# Mutating a nanobody against a glutaredoxin domain-containing protein

The starting design is a 116-residue nanobody that cannot be placed with confidence on its target, a glutaredoxin domain-containing protein. All structures and outcomes here come from computed predictions, not binding measurements.

Target sequence: MIEVFTSKYCAPCKILKKFLSELNIKYIEVNIDSPDGMERFMKLKTNAIPVMRFRNGKLFIGCPRKKEELIKVLRENGEKVSL

Starting nanobody: EVQLVESGGGQVETGGSLRLSCQASGSTSLINNMAWFRQRPGKEREFVATIRLADGSTTYGSSVKGRFTISRDNAKSTVYLQMNSLKPEDTAVYYCYALASFRVSWGQGTQVTVSS

This is the structural model for those sequences.
Amino acid sequence: MIEVFTSKYCAPCKILKKFLSELNIKYIEVNIDSPDGMERFMKLKTNAIPVMRFRNGKLFIGCPRKKEELIKVLRENGEKVSL
Amino acid sequence: EVQLVESGGGQVETGGSLRLSCQASGSTSLINNMAWFRQRPGKEREFVATIRLADGSTTYGSSVKGRFTISRDNAKSTVYLQMNSLKPEDTAVYYCYALASFRVSWGQGTQVTVSS
Repeated sequence: MIEVFTSKYCAPCKILKKFLSELNIKYIEVNIDSPDGMERFMKLKTNAIPVMRFRNGKLFIGCPRKKEELIKVLRENGEKVSL
Repeated sequence: EVQLVESGGGQVETGGSLRLSCQASGSTSLINNMAWFRQRPGKEREFVATIRLADGSTTYGSSVKGRFTISRDNAKSTVYLQMNSLKPEDTAVYYCYALASFRVSWGQGTQVTVSS
């Protein structure tokens, strides 16, 4: 499953989760406000959120501006998107 | 961008107290929450406490709950960690953390050493 690194204080994180939900994409939310989530986030060596980690291990940092861009990003990183 | 500077570390006997400070500078109006993490010898960095700057709500790691208190002074852009009933296992480098909008910032850390 895609891992999505988020914080409850992060507005772009909410937008990304909304896009993923509307596209019926299954993902694991890794909340960096928790100790375990922060531990995992620190291993990514980035200071920005949200972050998607795809099944192939690649990262996408930030939130795409619209759903159509998210679809492109998912497909470019080996994830299936059923329209 | 946000810079963080920790202070107040040092050596203390078991059962003693210390108060850490973390002063933020730069784009401090963007900070949503601040926190303390620590790295004990031979361990990974672990969560200690967090405070939301807007409403002062707090969360603590289980190993420090009841002994440590995080607090804030928004006028000084500073958070504090009051550490009471210190134990040798509290020996660590303590790091300040801030989430400003979508960016995470870390301080360089301050050493706390608790002797028997």

Residues are numbered sequentially along each chain, not by an antibody scheme. Each candidate is made from, and compared with, the best design so far, called the template.

## Tyrosine 97 to lysine and arginine 103 to lysine

Mutating tyrosine 97 and arginine 103 to lysine, both in the nanobody's CDR3 loop, is expected to reduce affinity. Neither design has a reliable placement, so contacts cannot explain the difference.

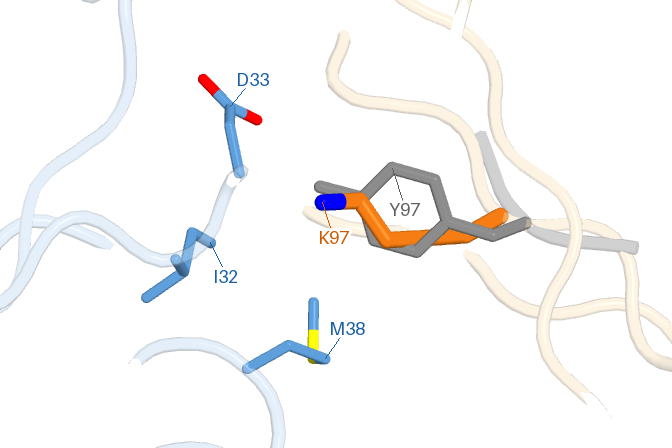
Tyrosine 97 to lysine, with the old side chain gray, the new one orange, and target Ile32, Asp33 and Met38 blue. In every panel, a dashed line is a polar contact in that particular model; the discussion ignores those that don't recur across predictions.

## Arginine 52 to phenylalanine

In CDR2, arginine 52 to phenylalanine is expected to enhance affinity. The nanobody now takes a defined position, with Phe52 against target Lys8, Tyr9 and Asp33. The gain may come from this packing or simply from removing an ill-fitting arginine. This candidate becomes the template.

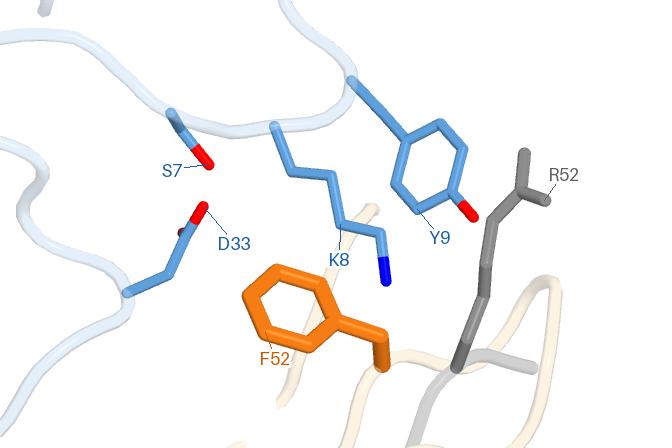
Arginine 52 to phenylalanine beside target Ser7, Lys8, Tyr9 and Asp33.

## Alanine 54 to tryptophan and phenylalanine 102 to leucine

Together, alanine 54 to tryptophan and phenylalanine 102 to leucine are expected to reduce affinity sharply. In the template, Ala54 rests on target Tyr9, while Phe102 covers target Cys10, Pro12 and Ile49 and shares a backbone hydrogen bond with Ile49. The candidate has no dependable placement. Tryptophan may be too bulky, but either mutation could be responsible.

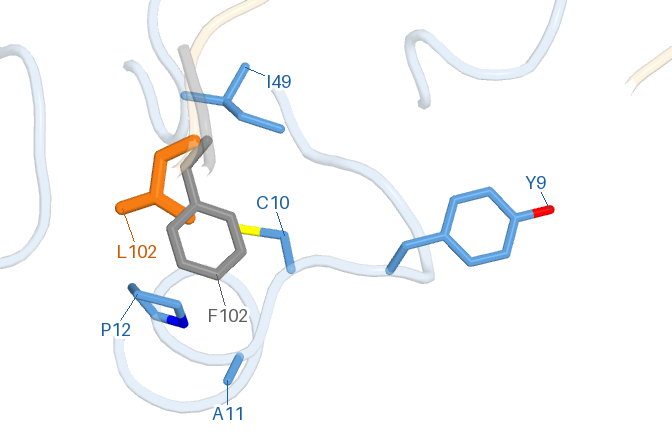
Phenylalanine 102 to leucine near target Cys10, Pro12 and Ile49.

## Asparagine 33 to isoleucine and alanine 54 to serine

Pairing asparagine 33 to isoleucine with alanine 54 to serine is expected to reduce affinity. Beforehand, Asn33 in CDR1 grazes target Ser7 and Ala54 meets target Tyr9; afterward, the nanobody's position is uncertain. The two effects cannot be separated.

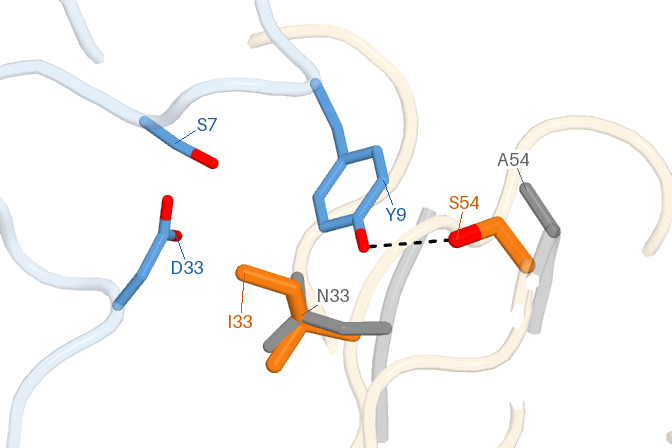
Asparagine 33 to isoleucine and alanine 54 to serine, with target Ser7, Tyr9 and Asp33.

## Alanine 54 to threonine and tyrosine 97 to phenylalanine

Reduced affinity is expected from alanine 54 to threonine plus tyrosine 97 to phenylalanine. Thr54 keeps the packing against target Tyr9 and adds a hydrogen bond to it, Phe97 stays on target Met38, and nanobody Phe47 reaches target Glu39. However, nanobody Asp55 loses its salt bridge to target Lys8 and hydrogen bond to Tyr9, and nanobody Phe102 leaves target Cys10. These losses may outweigh the gains.

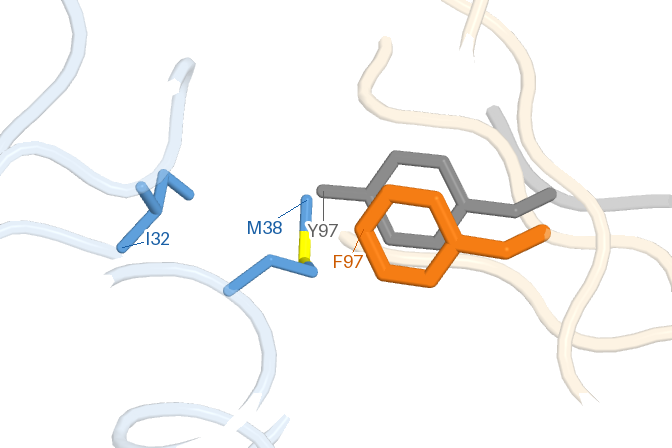
Tyrosine 97 to phenylalanine beside target Ile32 and Met38.

## Arginine 103 to serine

Arginine 103 to serine is expected to reduce affinity. The arginine only brushes target Asn47 and Ala48, and serine brushes Asn47 alone. Neighboring Phe102 loses contact with target Cys10, suggesting an indirect effect on how the loop sits.

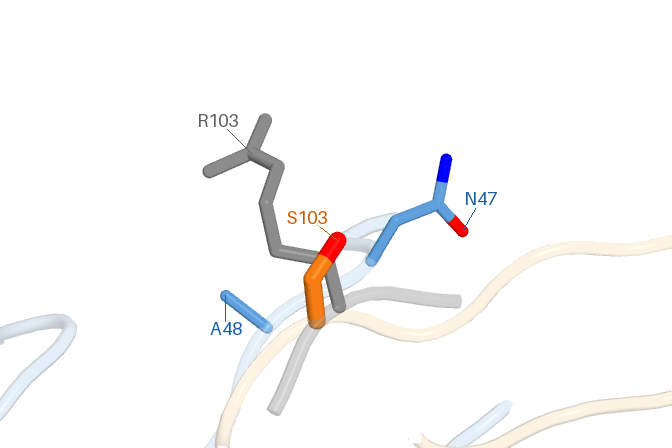
Arginine 103 to serine near target Asn47 and Ala48.

## Tyrosine 97 to aspartate

Changing tyrosine 97 to aspartate is expected to reduce affinity greatly. The tyrosine ring lies against target Met38, whereas the candidate cannot be reliably placed. A short, charged side chain is probably a poor partner for nonpolar methionine.

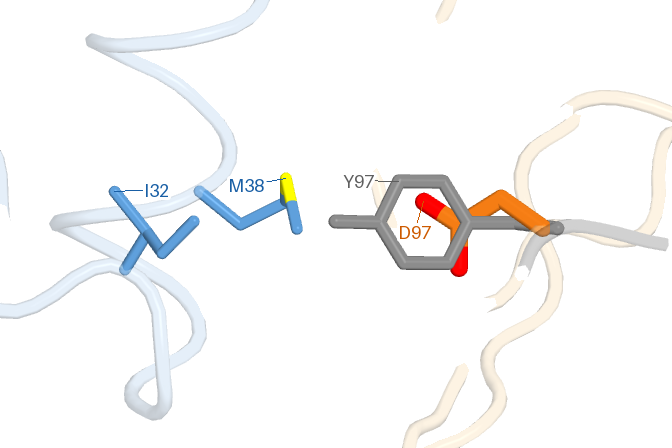
Tyrosine 97 to aspartate beside target Ile32 and Met38.

## Aspartate 55 to glycine

Aspartate 55 to glycine is expected to reduce affinity. It removes the side chain that bonds to target Lys8 and Tyr9, and the placement becomes uncertain. This template may depend on those bonds, or glycine may make CDR2 too flexible.

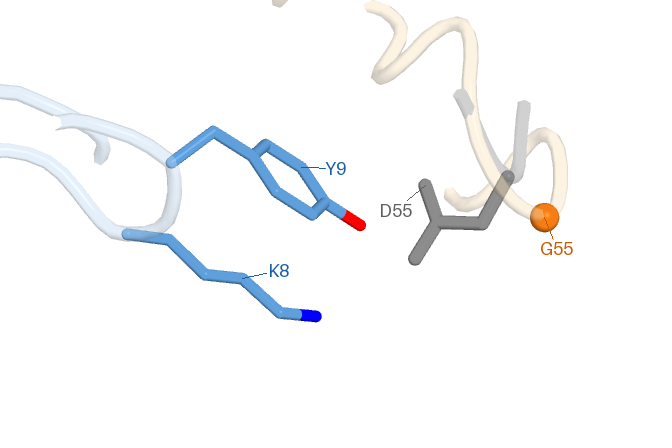
Aspartate 55 to glycine near target Lys8 and Tyr9.

## Leucine 99 to isoleucine and phenylalanine 102 to serine

Combining leucine 99 to isoleucine with phenylalanine 102 to serine is expected to enhance affinity. Residue 99 switches from target Ile49 to Ile32. Ser102 gives up target Cys10 but keeps Pro12, Ile49 and the backbone hydrogen bond. Nanobody Val104 gains target Met38, while nanobody Asp55 loses both its bonds. The rearranged nonpolar packing may explain the gain, and both mutations enter the template.

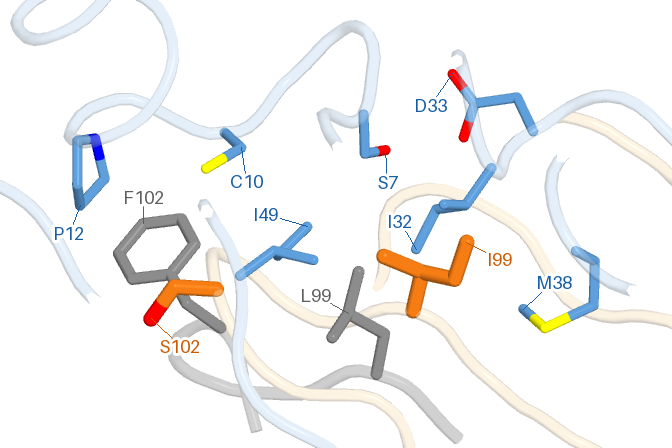
Leucine 99 to isoleucine and phenylalanine 102 to serine among target Pro12, Ile32, Met38 and Ile49.

## Tyrosine 97 to tryptophan

Tyrosine 97 to tryptophan is expected to reduce affinity. The larger ring reaches target Ile32 as well as Met38, and nanobody Asp55 regains its salt bridge. But nanobody Ile99 moves from target Ile32 to Ile49, and nanobody Val104 leaves Met38. Tryptophan seems to crowd out its neighbors.

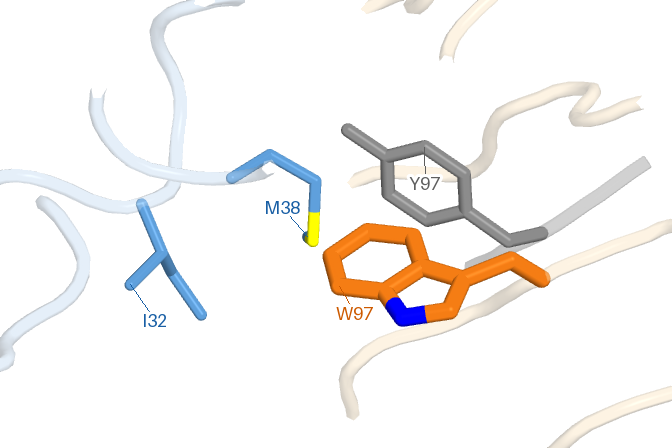
Tyrosine 97 to tryptophan beside target Ile32 and Met38.

## Aspartate 55 to serine

Enhanced affinity is expected from aspartate 55 to serine. In this template neither residue touches the target consistently, so contacts offer no explanation. Ser55 is carried forward.

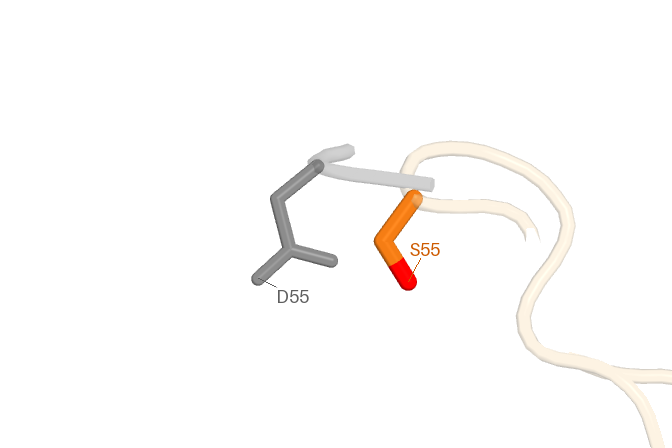
Aspartate 55 to serine, with no target residue close enough to draw.

## Phenylalanine 52 to lysine

Phenylalanine 52 to lysine is expected to enhance affinity. By now the ring leans only on target Asp33, and lysine makes no lasting contact. Longer-range attraction to that aspartate is possible, though the contacts do not establish a cause. Lys52 joins the template.

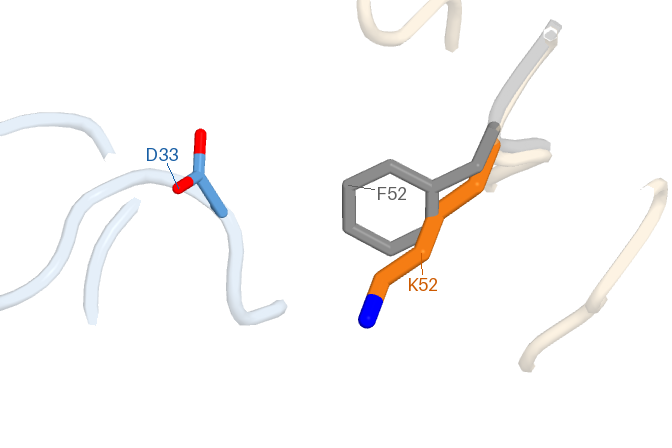
Phenylalanine 52 to lysine near target Asp33.

## Isoleucine 99 to leucine

Reverting isoleucine 99 to leucine is expected to reduce affinity substantially. The residue trades target Ile32 for Tyr9 and Ile49, and the nanobody shifts. Its Ala35 and Phe47 leave target Met38, and Phe47 loses a backbone hydrogen bond to target Glu39. Since the two side chains are isomers, shape is the likely cause: isoleucine branches closer to the backbone.

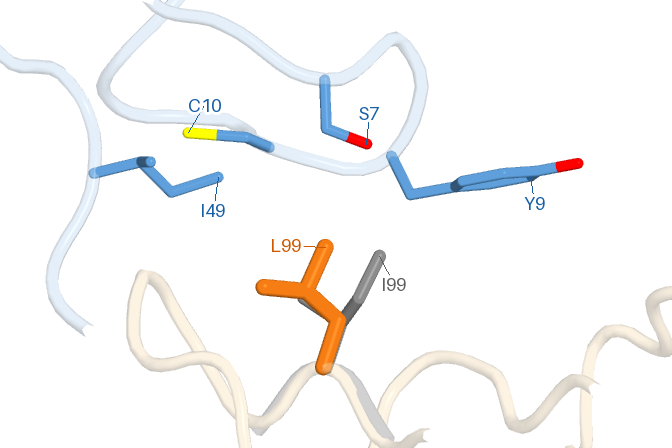
Isoleucine 99 to leucine, with the old nanobody overlaid on the new pose near target Ser7, Tyr9, Cys10 and Ile49.

## Asparagine 33 to isoleucine and serine 101 to glycine

Asparagine 33 to isoleucine with serine 101 to glycine is expected to enhance affinity. Residue 33 exchanges a hydrogen bond to the backbone of target Asp33 for packing against that residue. Gly101, like the serine, only skims target Ser7, Tyr9, Cys10 and Ile49. Either the new packing or greater loop freedom could help, and both mutations are kept.

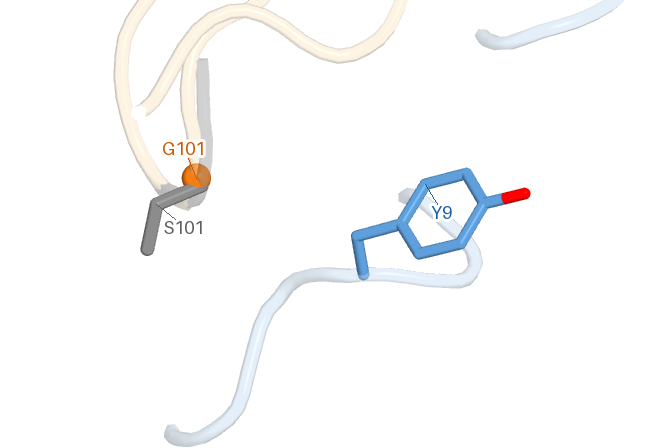
Serine 101 to glycine beside target Tyr9.

## Serine 102 to valine and valine 104 to serine

Mutating serine 102 to valine and valine 104 to serine is expected to reduce affinity. Residue 102 keeps its contacts. Ser104 retains a backbone hydrogen bond with target Asn47 but loses valine's packing against target Phe41 and Asn47. Nanobody Phe47 also leaves target Met38. The lost packing probably outweighs a new contact between nanobody Ile33 and target Tyr9.

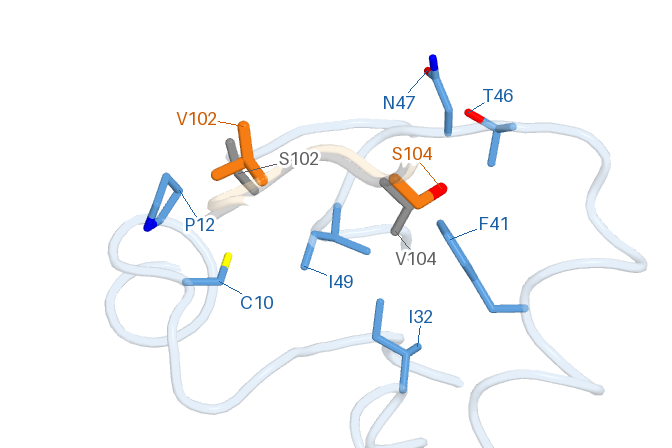
Serine 102 to valine and valine 104 to serine among target Pro12, Phe41, Asn47 and Ile49.

## Tyrosine 97 to leucine and serine 102 to lysine

Tyrosine 97 to leucine plus serine 102 to lysine is expected to reduce affinity. Lys102 preserves serine's contacts, but residue 97 moves from target Met38 to Met42, and nanobody Thr50 also loses Met38. Nanobody Ile33 and Phe37 gain target Tyr9 and Glu39, respectively. Poorer coverage of Met38 is a plausible cause, though the lysine may contribute.

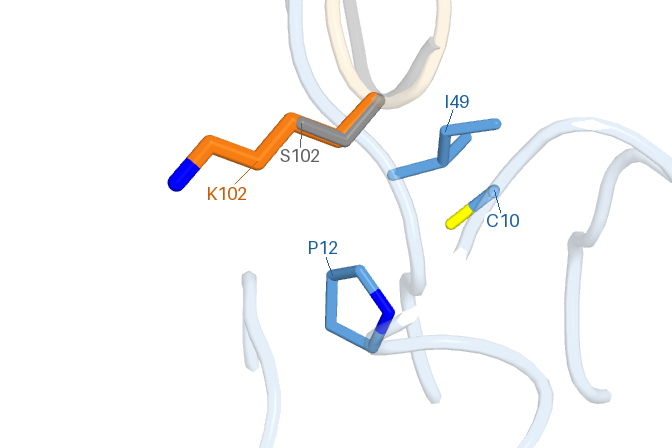
Serine 102 to lysine near target Cys10, Pro12 and Ile49.

## The resulting design

The best design carries six mutations, giving Ile33, Lys52, Ser55, Ile99, Gly101 and Ser102. Together they are expected to enhance affinity greatly over the start, and the interface is predicted with confidence.

Final nanobody: EVQLVESGGGQVETGGSLRLSCQASGSTSLINIMAWFRQRPGKEREFVATIKLASGSTTYGSSVKGRFTISRDNAKSTVYLQMNSLKPEDTAVYYCYAIAGSRVSWGQGTQVTVSS

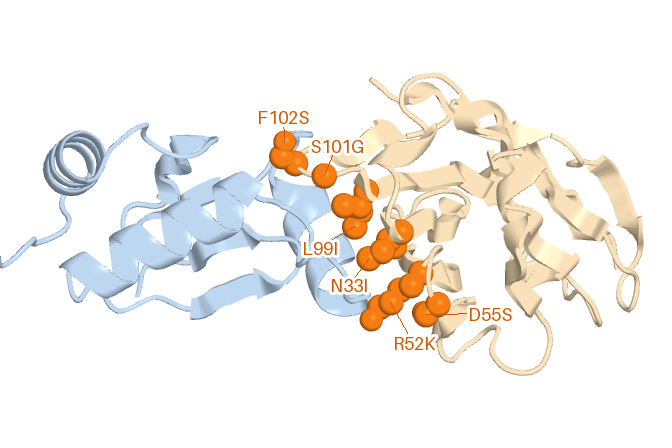
The final complex, with the target pale blue, the nanobody pale orange and the mutated side chains as orange spheres.

## What this target wants

The predictions favor a largely nonpolar, aromatic surface against the target's helical Pro35, Met38 and Met42. Nanobody Ala35, Phe37, Phe47, Thr50 and Tyr97 surround Met38, framework Phe37, Arg45 and Trp106 meet Met42, and nanobody Phe47 and Thr59 cover Pro35.

In CDR3, they favor tyrosine at 97, isoleucine at 99 against target Ile32, and probably a nonpolar residue at 104 against target Phe41. Nanobody positions 102 and 104 form backbone hydrogen bonds with target Ile49 and Asn47, and a small serine suffices at 102. In CDR2, Lys52 and Ser55 are preferred despite lacking steady contacts.

The predictions argue against aspartate or tryptophan at 97, a return to leucine at 99 and, at least in an earlier template, glycine at 55 or serine at 103. Every candidate that enlarges Ala54 also fares worse, though each carries a second mutation. Above all, they favor keeping target Met38 covered, even when another arrangement offers new contacts elsewhere.